The target is a spore coat protein from Bacillaceae, possibly a single domain of it. Its site is a patch of strands and loops with aromatic side chains at the centre and charged ones around the edge.

Target sequence: MSKDMMESLVNKVIKINRGGPESGSGVLIGVKDDYLVLYSQNDGVVYFKNQHIKSLTESSNGKNNNGQNYSLDQLSTLDYVAPDTFEELLEDLRYQWVTINRGGPEKVEGVLHDSNGEFVALFRNEELLRLSMYHIRSISYGVSIEEEENEEEDSY

Starting minibinder, 68 residues: GSRRWERMFERFKREARRRLPKERTEGLIDVFEYLMRELSSDEALEEALDRMQEAMEKYVRRERRRRQ

The binder's second helix lies across target Tyr95, Trp97, Val111, His113 and Phe123, while its third meets target Glu91, Tyr95 and Tyr141. All complexes here are computed models, and the binding outcomes are predicted from them rather than measured. Each design is compared with the parent, the best sequence so far.

What does L35Q do in the second helix?

Result: It comes out about level in the prediction, and the parent stays. Binder Leu35 rests against target His113. Glutamine keeps that contact and adds a hydrogen bond to target Tyr95, so a polar group seems to fit here without a net benefit.

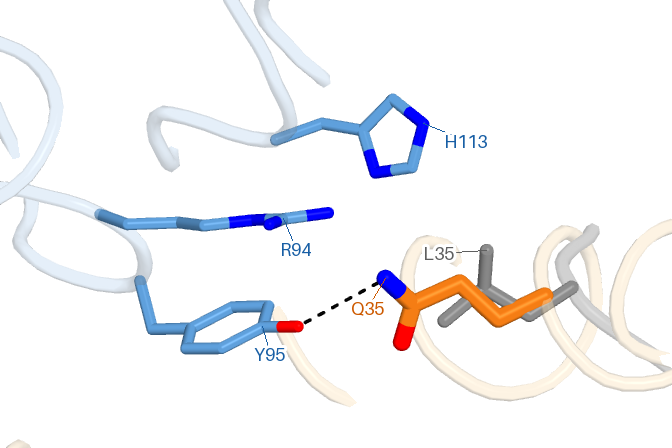
L35Q beside target Tyr95 and His113, with the old side chain gray, the new one orange and target residues blue. In every panel, a dashed line is a polar contact in that particular model; the discussion ignores those that don't recur across predictions.

How does A55L/E63S fare in the third helix?

Result: The pair falls far behind in the prediction. Binder Ala55 sits against target Tyr95, while Glu63 has no lasting target contact. The variant cannot be placed reliably on the target, so the contacts do not show which swap is responsible.

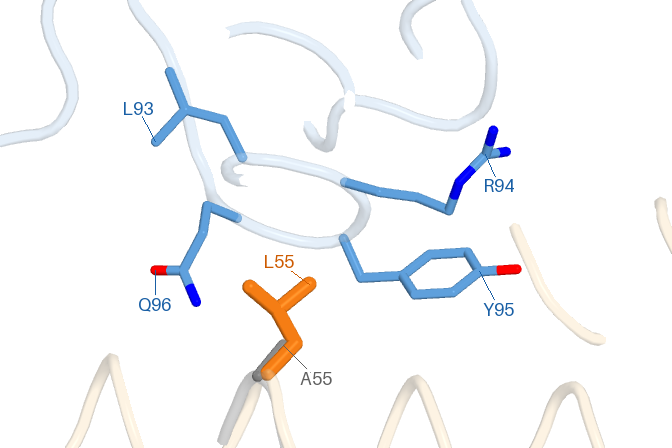
A55L laid onto the parent's pose, near target Arg94, Tyr95 and Gln96.

What about L28V/A48M?

Result: This design comes out far behind, with no dependable predicted placement. Binder Leu28 lies against target Tyr95 and Val111, and Ala48 grazes Tyr95. Valine may be too short, or methionine too bulky, but the two effects cannot be separated.

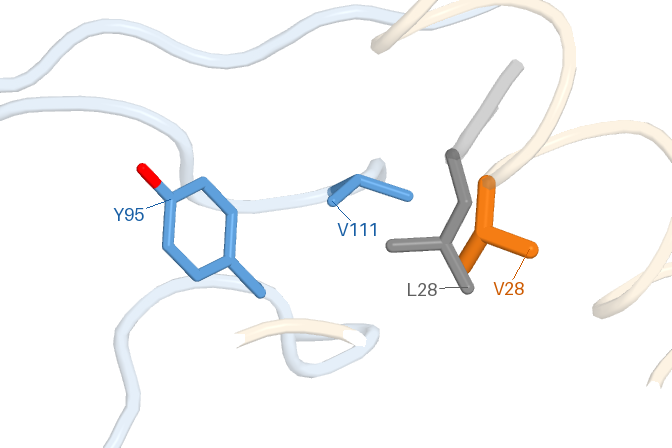
L28V with target Tyr95 and Val111.

Does removing a charge with D30N matter?

Result: The prediction is essentially unchanged, and the parent stays. Binder Asp30 touches target Phe123 and hydrogen-bonds to the backbone of target Glu126. Asparagine touches both without that bond, suggesting the bond contributes little.

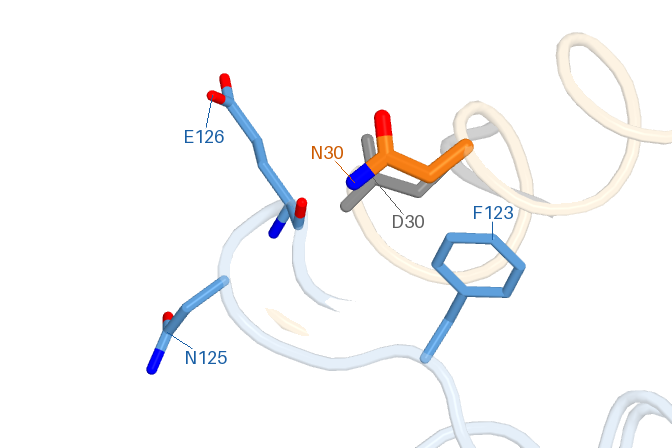
D30N near target Phe123, Asn125 and Glu126.

And D30M/R65Q?

Result: It comes out behind in the prediction. Binder Met30 touches target Glu126 but loses the hydrogen bond and the Phe123 contact. Binder Gln65 brushes target Asp79, where arginine had no steady partner. A new salt bridge from binder Arg61 to Asp79 apparently does not compensate.

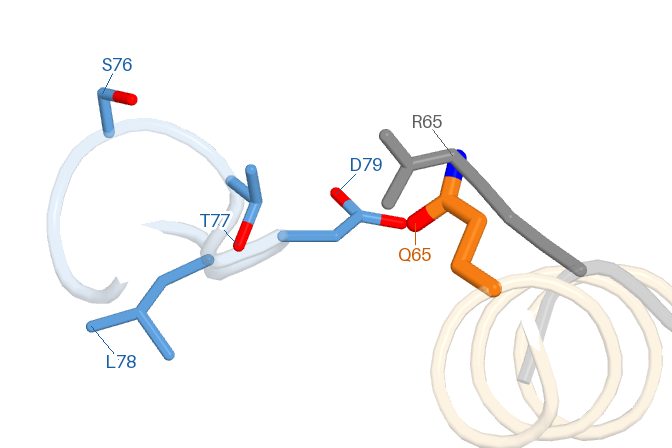
R65Q near target Leu78 and Asp79.

What happens with R24W?

Result: This swap comes out ahead in the prediction and makes the new parent. Binder Arg24 leaned only on target Trp97. Tryptophan keeps that contact, adds target Gln96 and hydrogen-bonds to the backbone of target Tyr95. A broad ring carrying a hydrogen-bond donor plausibly suits this mix of aromatic surface and exposed backbone.

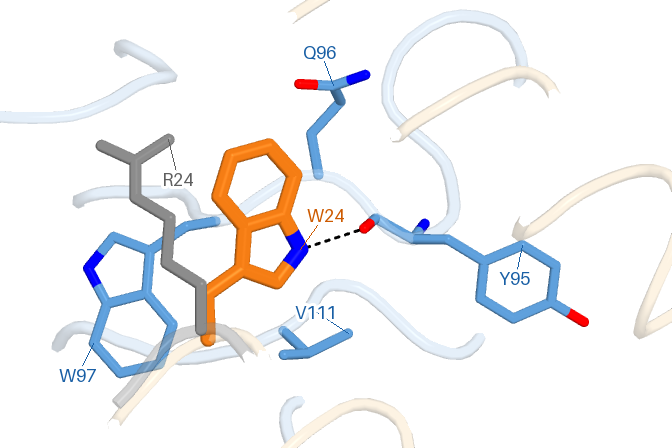
R24W among target Tyr95, Gln96, Trp97 and Val111.

On this parent, how does A48P/A55L do?

Result: The prediction is about even, so neither swap is kept. Binder Pro48 meets target Tyr95 more fully than alanine did. Binder Leu55 touches target Tyr95 and Gln96 but loses alanine's backbone hydrogen bond to Gln96. Leucine can therefore be accommodated here, at least in this setting.

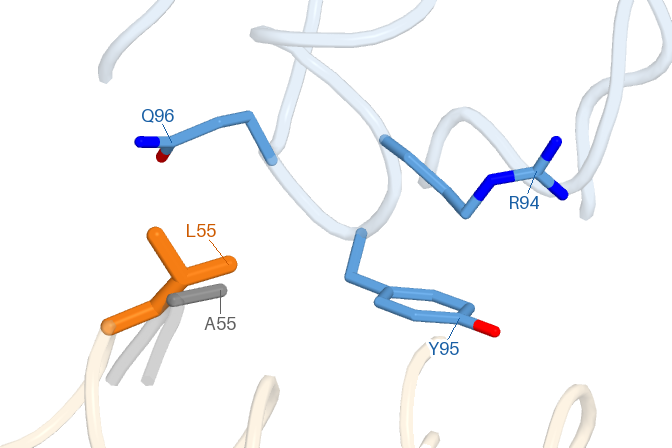
A55L beside target Arg94, Tyr95 and Gln96.

What follows from D30G/M52Y?

Result: The design lands behind in the prediction. Binder position 30 only grazes the target before and after, and Tyr52 meets target Tyr95 as methionine did. Elsewhere, binder Tyr34 loses target Phe123 and binder Ala55 loses Tyr95. Glycine may loosen the helix, or the larger ring may shift the fit.

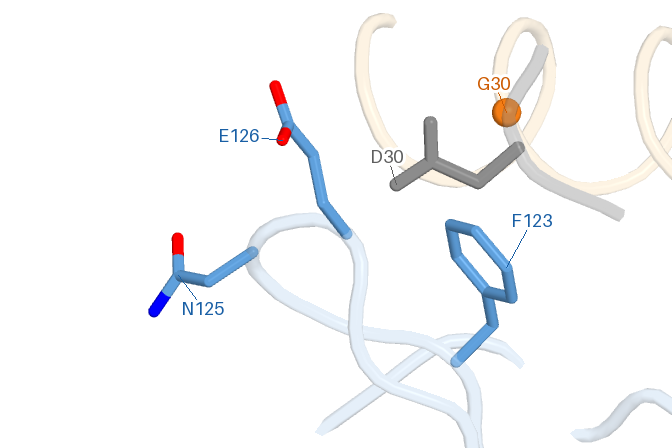
D30G near target Phe123, Asn125 and Glu126.

What does adding a carbon at each of two positions, G27A/V31I, do?

Result: The pair comes out ahead in the prediction, and both swaps carry forward. Binder Ala27 settles against target Val111 and Phe123, which glycine hardly reached. Binder Ile31 keeps valine's contacts with target Tyr95, Val111, His113 and Phe123. Together they probably fill this largely nonpolar patch more snugly.

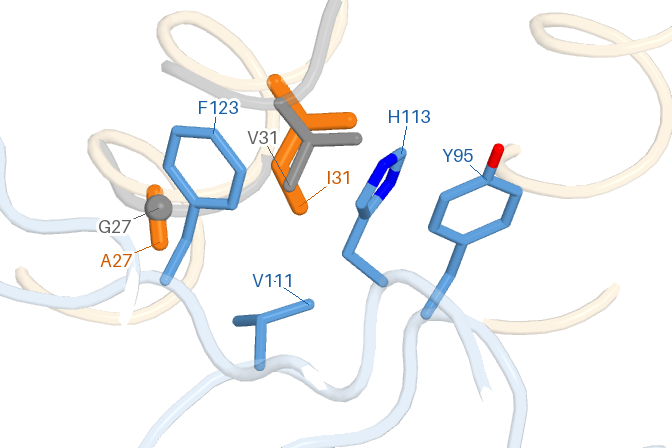
G27A/V31I facing target Tyr95, Val111, His113 and Phe123.

How does I31S/R62H compare?

Result: It finishes roughly level in the prediction and is set aside. Binder Ser31 gives up much of isoleucine's packing but hydrogen-bonds to target His113. Binder His62 loses arginine's bonds to the backbone of target Asp79 and Tyr141. New contacts, including a hydrogen bond from binder Tyr34 to target Arg130, may offset the losses.

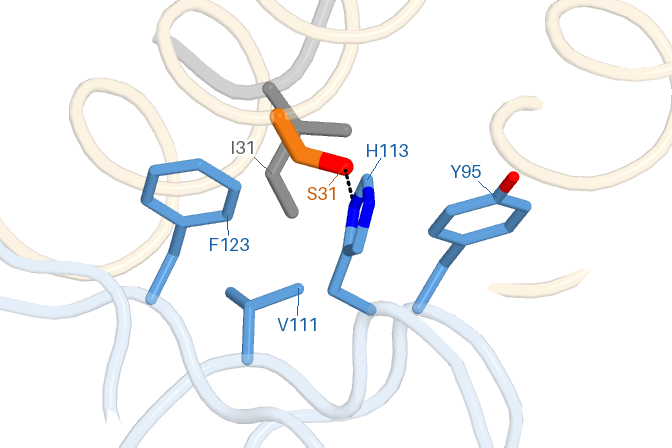
I31S with target Tyr95, Val111, His113 and Phe123.

What if two arginines are replaced, in R51E/R65H?

Result: The prediction hardly moves, and the parent stays. Binder Arg51 and Arg65 formed salt bridges with target Glu91 and Asp79, respectively. Both bridges disappear, though binder Glu51 still touches target Tyr95. Such pairs may be worth little at the rim, where water competes for the charges.

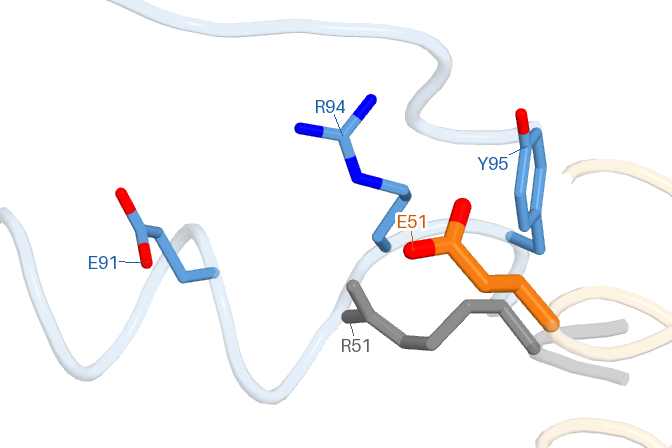
R51E near target Glu91, Arg94 and Tyr95.

Where does W24Y/K58Y land?

Result: It comes out ahead in the prediction and becomes the parent. Binder Tyr24 retains tryptophan's bond to the backbone of target Tyr95 and most of its packing. Binder Lys58 only skimmed target Asp92 and Gln96, whereas Tyr58 lies against target Tyr141 and hydrogen-bonds to it. That added contact may help, though neither swap is tested alone.

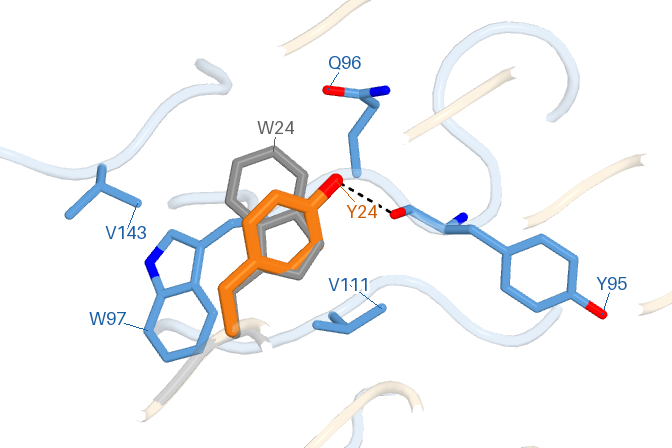
W24Y among target Tyr95, Gln96, Trp97 and Val111.

What is the effect of E23Q/E63D?

Result: The prediction puts it behind the parent. Binder Gln23 still touches target Trp97 but lacks glutamate's salt bridge to target Arg124. Binder position 63 has no steady target contact in either form. The missing bridge is a plausible cause, although the second swap could contribute.

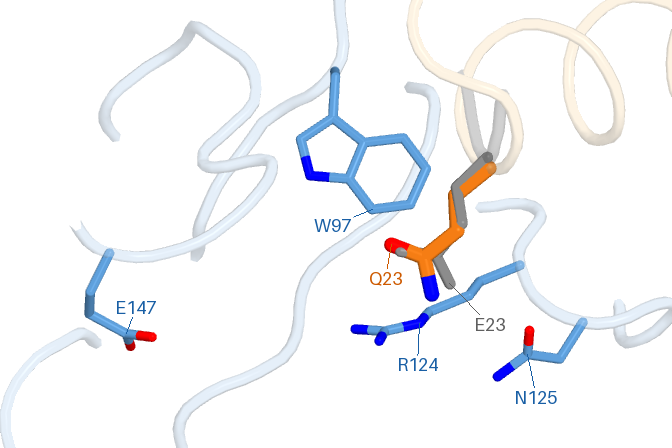
E23Q beside target Trp97, Arg124 and Glu147.

How does Y34L do on its own?

Result: It comes out behind in the prediction. Binder Tyr34 spans target His113, Phe123 and Leu128, while leucine reaches only Phe123. Being hydrophobic seems insufficient here, and the ring's breadth and reach probably matter.

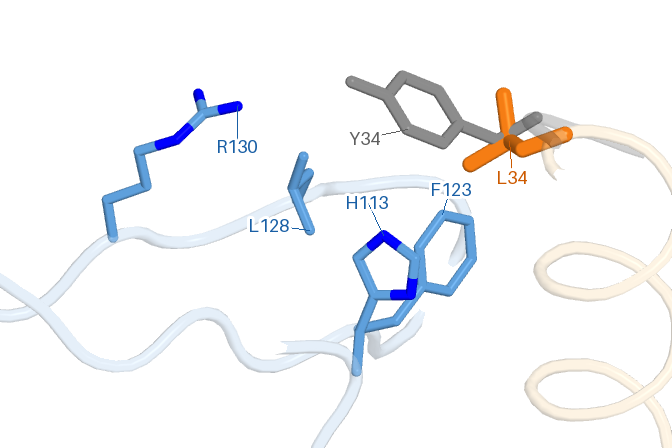
Y34L with target His113, Phe123, Leu128 and Arg130.

What do the swaps E23D/M52L bring?

Result: This design drops far behind in the prediction. Binder Asp23 keeps the charge and the contact with target Trp97, but the shorter side chain loses the bridge to target Arg124. Binder Leu52 still meets target Tyr95, while binder Leu35 loses target His113. Reach at position 23 may matter, though M52L could share responsibility.

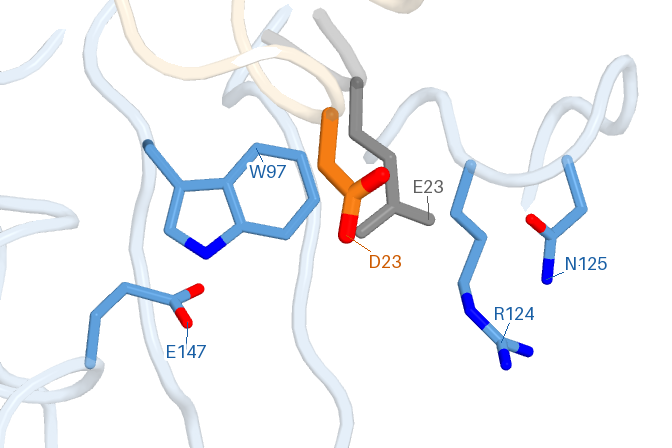
E23D beside target Trp97, Arg124 and Glu147.

And M52I/Y58M?

Result: The pair ends up behind in the prediction. Binder Ile52 touches target Tyr95 as methionine did. Binder Met58 touches target Gln96 and Tyr141 but lacks tyrosine's hydrogen bond. That loss, or a branched side chain at 52 disturbing the helix, could explain the outcome.

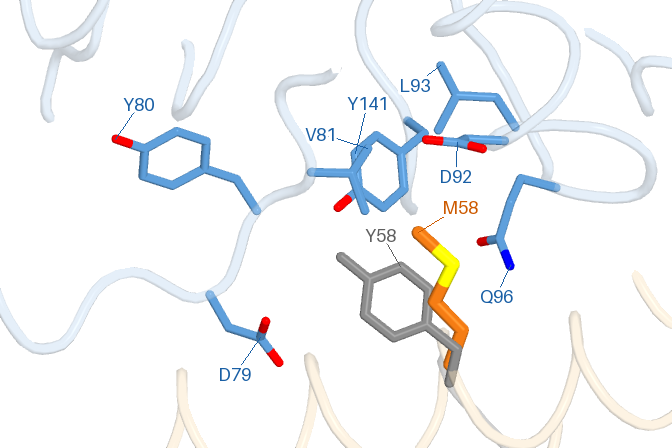
Y58M near target Asp79, Gln96 and Tyr141.

How does L28F/I31K fare?

Result: It comes out far behind in the prediction, and the model finds no convincing way to seat it. Binder Leu28 and Ile31 both met target Tyr95, with Ile31 also covering target Val111, His113 and Phe123. Burying lysine's charge is probably costly even where neutral serine was tolerated, and phenylalanine may add crowding.

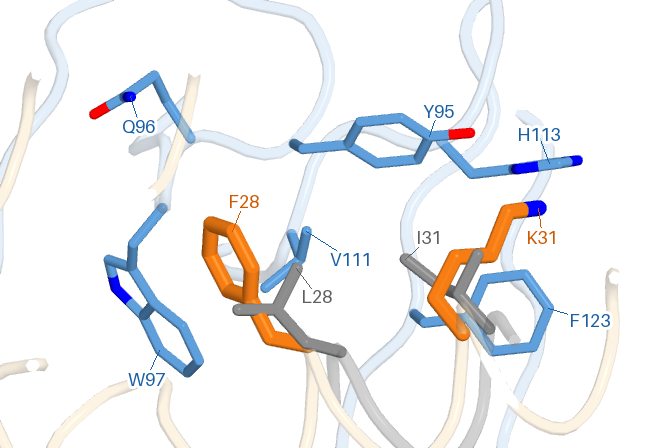
L28F/I31K laid onto the parent's pose, facing target Tyr95, Val111, His113 and Phe123.

What comes of Y34D/A55M?

Result: The prediction leaves it far behind. Binder Asp34 only grazes target His113, giving up tyrosine's coverage of target Phe123 and Leu128. Binder Met55 keeps alanine's contacts with target Tyr95 and Gln96. Given Y34L, losing the ring is the likelier cause, though methionine may also play a part.

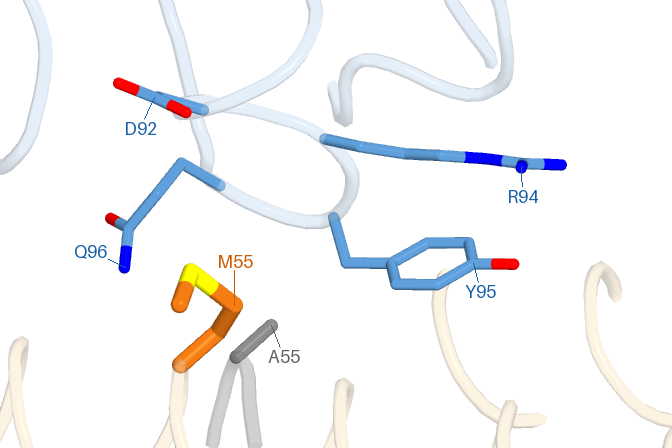
A55M beside target Arg94, Tyr95 and Gln96.

The best design overall is the parent produced by W24Y/K58Y. Relative to the start it carries R24Y/G27A/V31I/K58Y, and it comes out far ahead in the prediction, with a confidently modelled interface.

Final sequence: GSRRWERMFERFKREARRRLPKEYTEALIDIFEYLMRELSSDEALEEALDRMQEAMEYYVRRERRRRQ

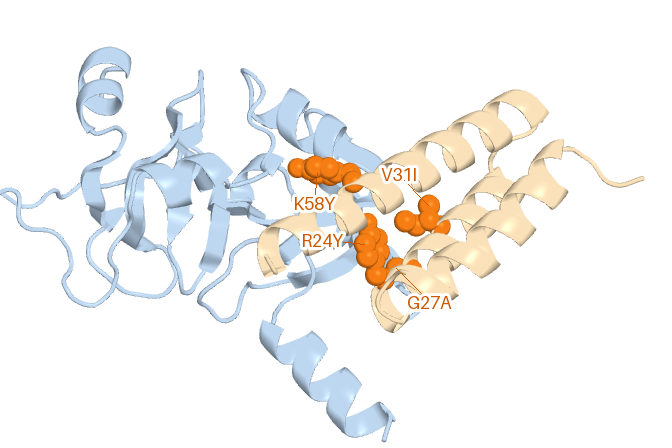
The final complex, with the target pale blue, the binder pale orange and side chains that differ from the start as orange spheres.

The predictions favor a binder that covers target Tyr95, Val111, His113 and Phe123 with closely fitting nonpolar side chains, here Ala27, Leu28 and Ile31. Around that centre they favor aromatic rings: tyrosine or tryptophan at binder position 24, bonding to the backbone of target Tyr95; Tyr34 across target His113, Phe123 and Leu128; and Tyr58 against target Tyr141. Glutamate at binder position 23 appears to supply both the charge and the length to reach target Arg124. Methionine is the safest choice at 52, although it is only ever replaced alongside another swap.

The predictions are more forgiving at binder positions 35, 51 and 62, and an extra hydrogen bond does not by itself ensure a gain. They argue against removing the ring at 34 and, on the evidence of paired swaps, against placing a charge at 31, resizing Leu28, or shortening or neutralizing Glu23.